Designing a minibinder against a bacterial HicA toxin

The target is a bacterial addiction module toxin of the HicA family.

Target sequence: MAISHDAWRQVKNITAEKIIRALKRDGWEQEHSRGATIGFTKNRGAPLAPSRVVVHYHPKKTYKPKLLKQILSDIGWDDSDLMRLKLIRKGKKSKKSD

Starting binder: PSRRYRRLLRAFKRVARRNGFSAEDAEFILDLLWDEYGDELDREVKEEELLSWVREIARDFGIGISERAVRDIVEAARRN

Backbone model:
Amino acid sequence: MAISHDAWRQVKNITAEKIIRALKRDGWEQEHSRGATIGFTKNRGAPLAPSRVVVHYHPKKTYKPKLLKQILSDIGWDDSDLMRLKLIRKGKKSKKSD
Amino acid sequence: PSRRYRRLLRAFKRVARRNGFSAEDAEFILDLLWDEYGDELDREVKEEELLSWVREIARDFGIGISERAVRDIVEAARRN
């Protein structure tokens, strides 16, 4: 996993809705949901196989660290992805050491 | 922030000084432990689970600490 301490502190309270919207902006397509989980697929272009992730939907709760870490690792977002997708900000954190 | 959280933070910072890693890393580890387990840290969570999570945090977030530091952190979590 390639998420910095600073990035983690900014995303640790992210909601399922915000992850889902960001996945769609990042080119993932939602599959049929099953219970509290929602599947997403992203085509990588031949000859690469599509990427797949599952997101646990928690409409009124944030994720605990173990689950959130797993979700972000499965998606493969790093700090630059999180900035591009507007999930974290760059400027304010550059003024403080981590 | 609870009184227990603040006591744990002081203990974790002492562990950091003793083991030569930063207070910022100690606080980061505590935050992940606290956010996962909360009040259950000292009696509901088995030692091996705490050791495993601290090792995973250190590995996955690039915190260079020794196994002694890992054990000292878990001891501090269980004693406070």

All structures and outcomes here are computed predictions, judged at the binding interface, rather than measurements.

The binder's Glu49, in helix 3, forms a salt bridge with the target's Lys66. What does E49P do?

Result: Predicted binding is much weaker, and no reliable pose emerges. Proline lacks the backbone NH that a helix needs, so the damage may come from distorting helix 3 more than from losing the charge.

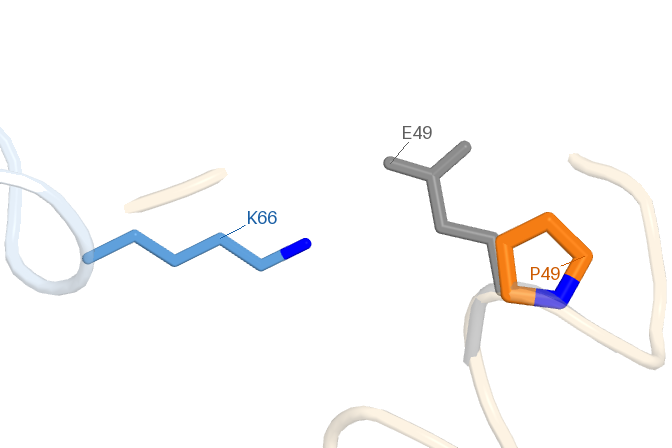
E49P overlaid on the earlier pose near Lys66, with the old side chain gray, the new one orange and target residues blue. Dashes in these pictures mark polar contacts in a single prediction; the text goes by what most predictions agree on, which may be fewer bonds.

The binder's Glu24 grazes the target's Arg9, while Glu56 lies against the target's Lys69 and pairs with its charge. How do E24D and E56Y fare together?

Result: Computed binding goes down sharply, leaving the binder's placement uncertain. Removing an acid beside Lys69 is a plausible cause, but the two changes cannot be separated.

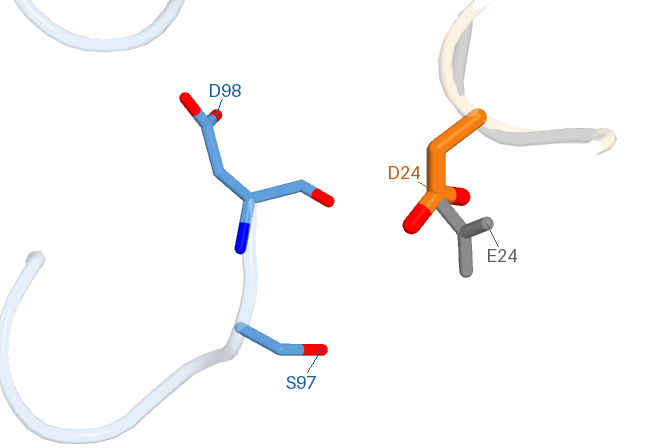
E24D overlaid on the earlier pose, with the target's Ser97 and Asp98.

The next round combines D31W and D60Q. The binder's Asp31 has no lasting target contact, whereas Asp60 rests on the target's Lys69 and forms a salt bridge with it. What should we expect?

Result: The pair is predicted to destabilize the complex greatly, with no trustworthy pose. Each change removes a negative charge from a binder facing a lysine-rich surface, and either could contribute.

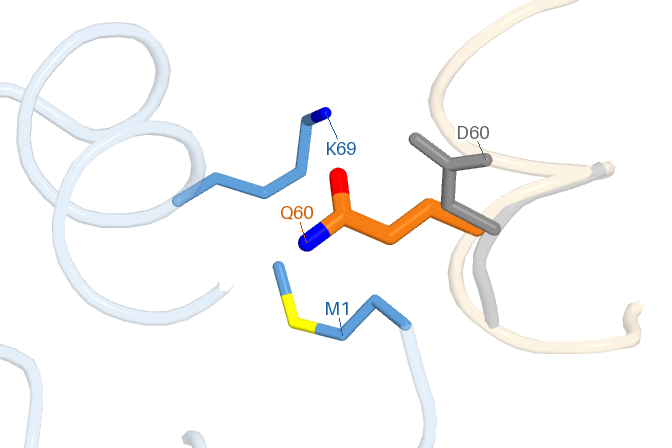
D60Q overlaid on the earlier pose, with the target's Met1 and Lys69.

The binder's Asp35 pairs with the target's Lys12 and touches Pro65. Its Trp53 lies against the target's Pro65, Lys66 and Lys69. What follows from D35Q with W53Q?

Result: This round is computed to be highly unfavorable, and the binder finds no clear position. Glutamine offers neither aspartate's charge nor tryptophan's broad ring, and both losses may matter. The starting binder is still the working design.

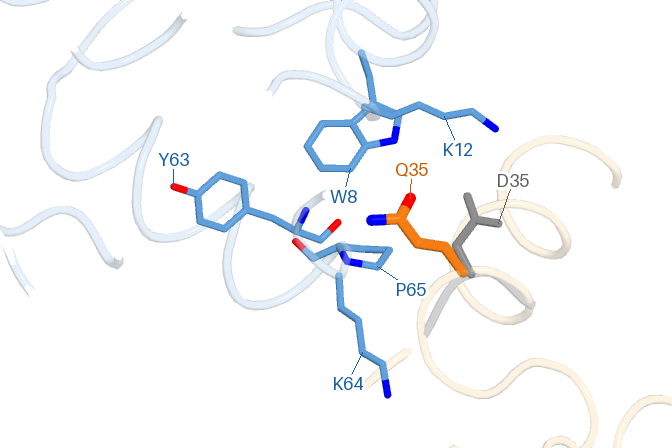
D35Q overlaid on the earlier pose, among the target's Trp8, Lys12, Tyr63, Lys64 and Pro65.

Gly62 sits in a binder loop, without a persistent target contact. How does G62L turn out?

Result: Predicted binding is stronger, and G62L enters the working design. Leucine makes no persistent contact either, so the contacts do not explain the gain. It may restrict the loop between the binder's Phe61 and Ile63, both of which touch the target's His5.

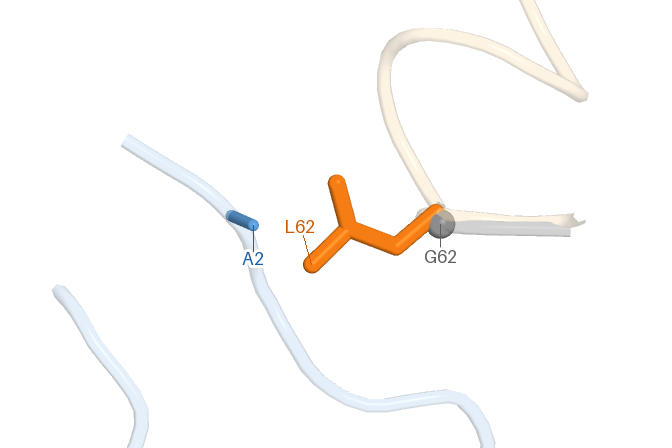
G62L, with the target's Ala2.

What about D35N, which puts an amide of similar size in place of the binder acid that meets the target's Lys12 and Pro65?

Result: Computed binding goes down. Asn35 still touches Pro65, but the salt bridge to Lys12 is gone. Since the shape hardly differs, the charge is probably what counts.

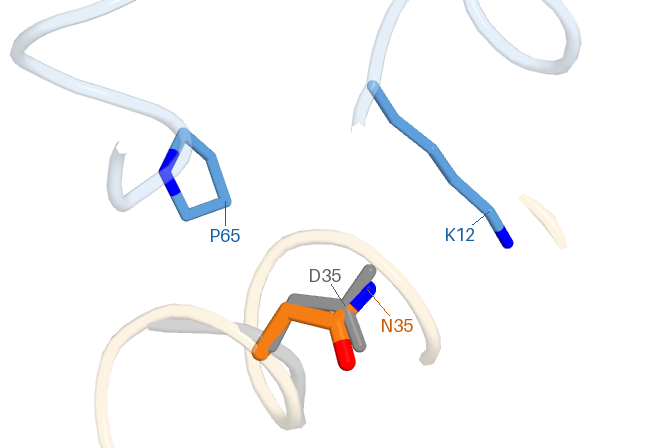
D35N, with the target's Lys12 and Pro65.

Now take D25E with E49D. The binder's Asp25, in helix 2, only brushes the target's His5, and Glu49 pairs with the target's Lys66. What comes of lengthening one acid and shortening the other?

Result: The pair is predicted to stabilize the complex, and both changes join the working design. Glu25 still only brushes His5, and Asp49 has no regular target contact, but the binder's Glu24 gains a hydrogen bond to His5. Neither change can be credited alone. The salt bridge from position 49 appears dispensable, which fits proline having harmed the helix.

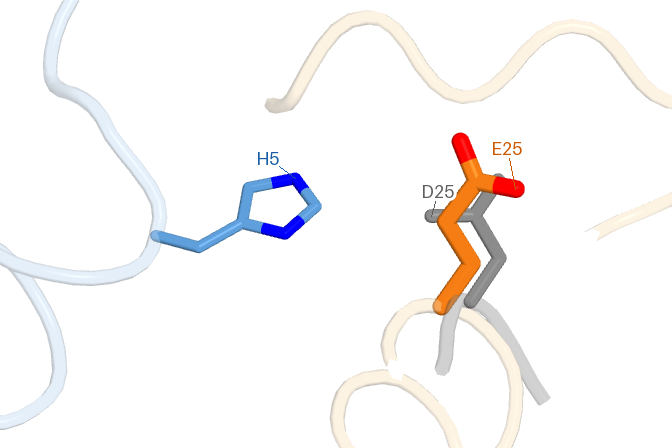
D25E, with the target's His5.

How does D35F do, setting an aromatic ring where the binder's aspartate meets the target's Lys12 and Pro65?

Result: Predicted binding is far weaker. Phe35 touches Pro65 but cannot form the salt bridge, and the binder's Phe61 loses a contact it had acquired with the target's Met1. A bulky nonpolar group seems a poor substitute for charge here.

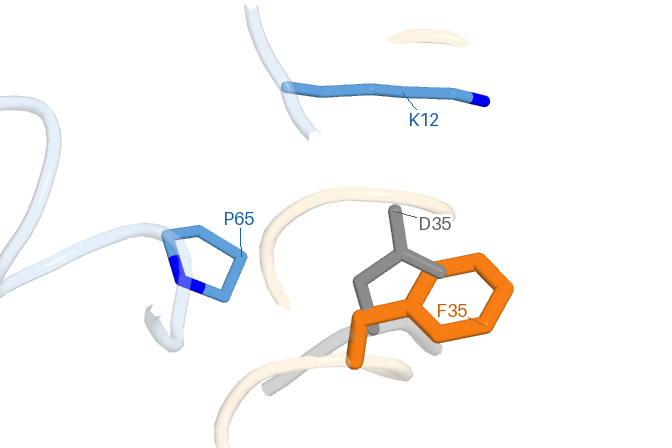
D35F, with the target's Lys12 and Pro65.

The binder's Glu25 makes only glancing contact with the target's His5. What is the effect of E25L?

Result: The change is computed to be unfavorable. Leu25 glances off His5 in the same way, but the binder's Glu24 loses its hydrogen bond to His5, and Phe61 leaves the target's Lys69. Position 25 may act indirectly, by influencing how its neighbors sit.

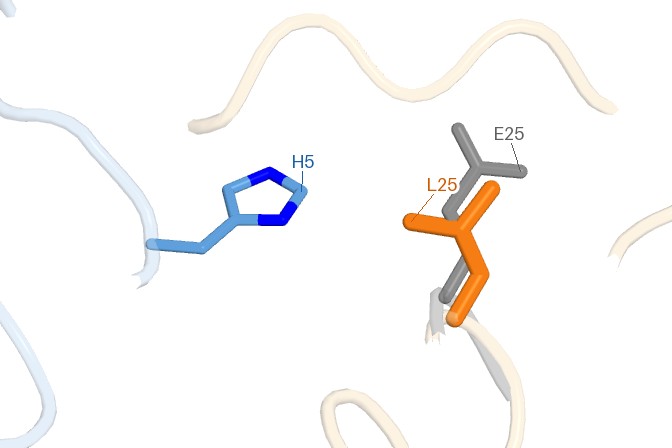
E25L, with the target's His5.

In the working design, Glu24 hydrogen-bonds to the target's His5 and pairs with Arg9. The binder's Phe61 nestles against the target's Met1, His5, Trp8 and Lys69, with a backbone hydrogen bond to His5. What happens with E24A and F61Y?

Result: Computed binding falls steeply, and no dependable pose remains. Alanine cannot make glutamate's polar contacts, and tyrosine's hydroxyl may crowd a snug site. Either could be responsible.

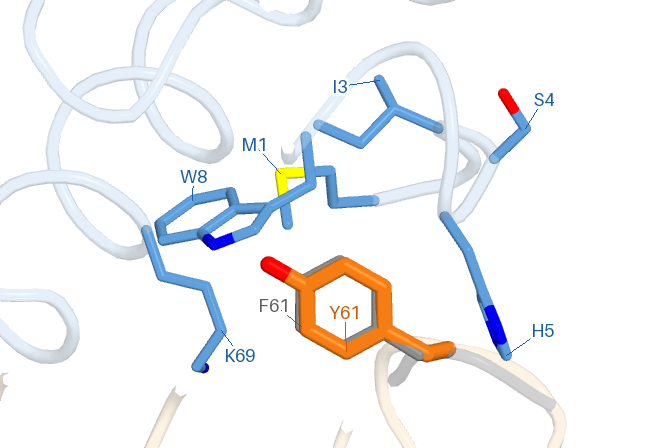
F61Y overlaid on the earlier pose, among the target's Met1, Ile3, Ser4, His5, Trp8 and Lys69.

The binder's Tyr37 hydrogen-bonds to the target's Lys66. Where does Y37R lead?

Result: Predicted binding is weaker. Arg37 makes no lasting target contact. The binder's Glu36 gains a backbone hydrogen bond to the target's Lys64, but Leu32 and Trp53 both lose touch with the target's Pro65. A positive charge near these lysines is probably repelled, shifting the local fit.

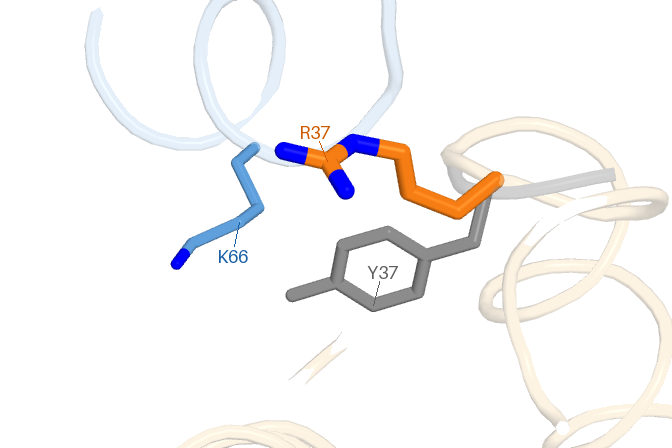
Y37R, with the target's Lys66.

The binder's Glu36 lies along the target's Lys64, Pro65 and Lys66, hydrogen-bonding to the backbone of Lys66. Its loop residue Ile63 leans on the target's His5. What if both become valine, through E36V and I63V?

Result: Together they are predicted to destabilize the complex severely, leaving the pose in doubt. Valine's side chain cannot hydrogen-bond at position 36 and has less reach at 63, though the share of each is unknown.

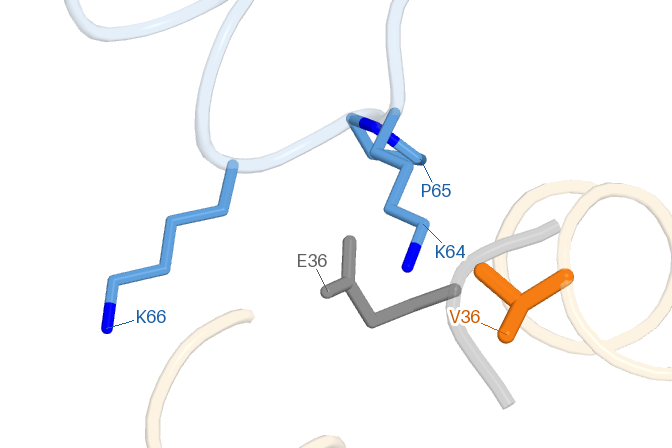
E36V, with the target's Lys64, Pro65 and Lys66.

The binder's Asp35 and Asp60 form salt bridges with the target's Lys12 and Lys69, respectively. D35E and D60E keep the charges and lengthen the side chains. How does this round go?

Result: Computed binding goes down a long way. Glu35 keeps its salt bridge and lies against Lys12 and Pro65, while Glu60 touches Lys69 without forming one. The binder's Trp53 also loses Lys69, and Phe61 loses the target's Met1. This hints that length matters at position 60, although neither change is isolated.

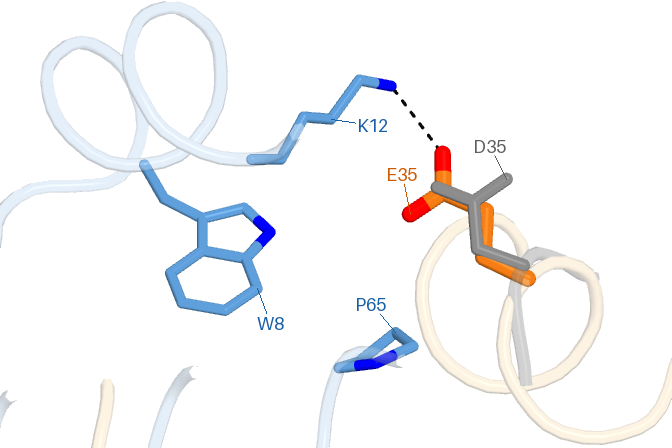
D35E, with the target's Trp8, Lys12 and Pro65.

E25D returns aspartate to the binder position that skims the target's His5, and D35N alters the partner of the target's Lys12. What do they do in combination?

Result: Predicted binding is much weaker. Asp25 still skims His5 and Asn35 touches Pro65, but the Lys12 salt bridge disappears, as do the binder's contacts from Glu24 to His5 and from Phe61 to the target's Met1. D35N alone cost less in an earlier design, so Glu25 may be helping, perhaps by supporting Glu24.

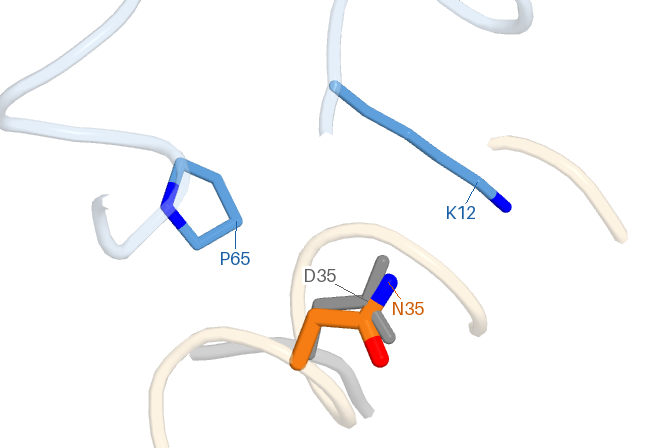
D35N, with the target's Lys12 and Pro65.

The binder's Phe28 and Phe61 both press on the target's His5 and Trp8, and Phe61 also reaches Met1 and Lys69. What do F28W and F61D bring?

Result: The round is computed to be very unfavorable, with no convincing pose. Tryptophan may be too large at 28, and aspartate replaces a nonpolar ring with a charge that would be costly to bury. Their effects cannot be told apart.

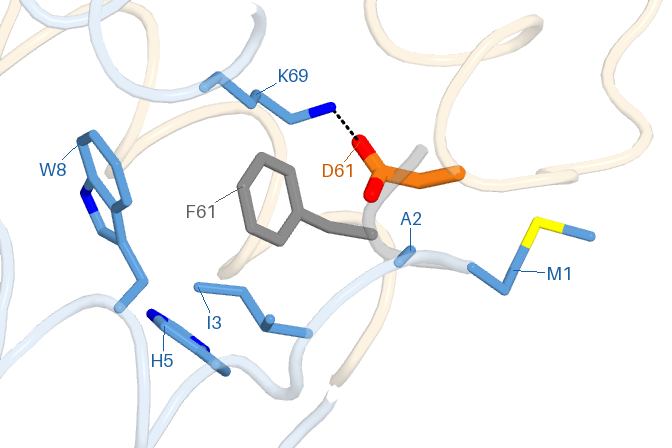
F61D, among the target's Met1, Ala2, Ile3, His5, Trp8 and Lys69.

And D60Q by itself, at the binder aspartate that pairs with the target's Lys69?

Result: Computed binding drops sharply, and the binder has no well-defined placement. Neutral glutamine cannot form the salt bridge, which glutamate also failed to keep, so this site seems to need a short acid. D60Q could therefore account for the earlier loss alongside D31W.

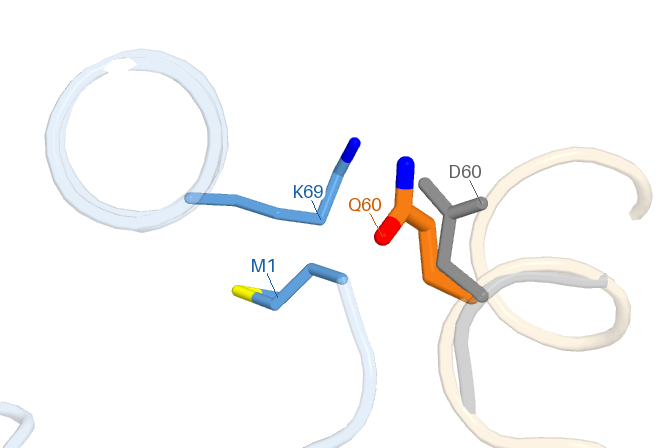
D60Q overlaid on the earlier pose, with the target's Met1 and Lys69.

The best design overall carries D25E, E49D and G62L. Its predicted binding is far stronger than the starting binder's, and its interface is modelled with confidence.

Final binder: PSRRYRRLLRAFKRVARRNGFSAEEAEFILDLLWDEYGDELDREVKEEDLLSWVREIARDFLIGISERAVRDIVEAARRN

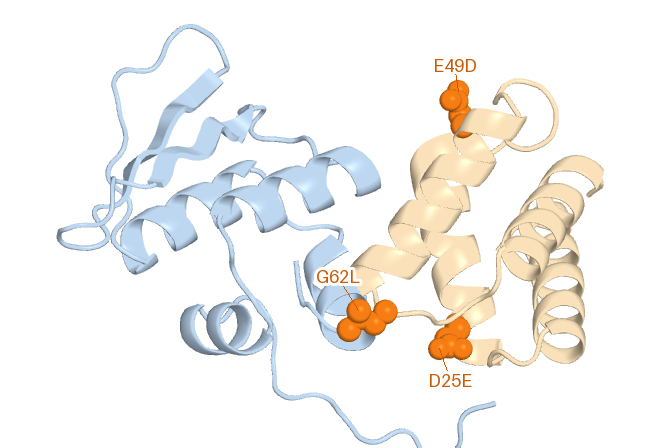
The final complex, with the target pale blue, the binder pale orange and the side chains that differ from the start as orange spheres.

What does this target want from a binder? The predictions favor acids placed precisely against its basic side chains. The clearest cases are the binder's Asp35 at the target's Lys12 and Asp60 at Lys69. The binder's Glu56 also meets Lys69, Glu24 meets His5 and Arg9, and Glu36 and Tyr37 hydrogen-bond to Lys66.

Among these polar contacts, the modelled interface relies on nonpolar binder side chains: Phe28 and Phe61 on the target's His5 and Trp8, Ile63 on His5, Leu32 on Trp8 and Pro65, and Trp53 across Pro65, Lys66 and Lys69. These were changed only in pairs or not at all, so their individual importance is inferred. At the margins, the predictions favor Leu62, and Glu25 together with Asp49.

They disfavor neutralizing binder position 35 or 60, lengthening both of those acids together, and placing arginine at 37, leucine at 25 or proline at 49 in helix 3.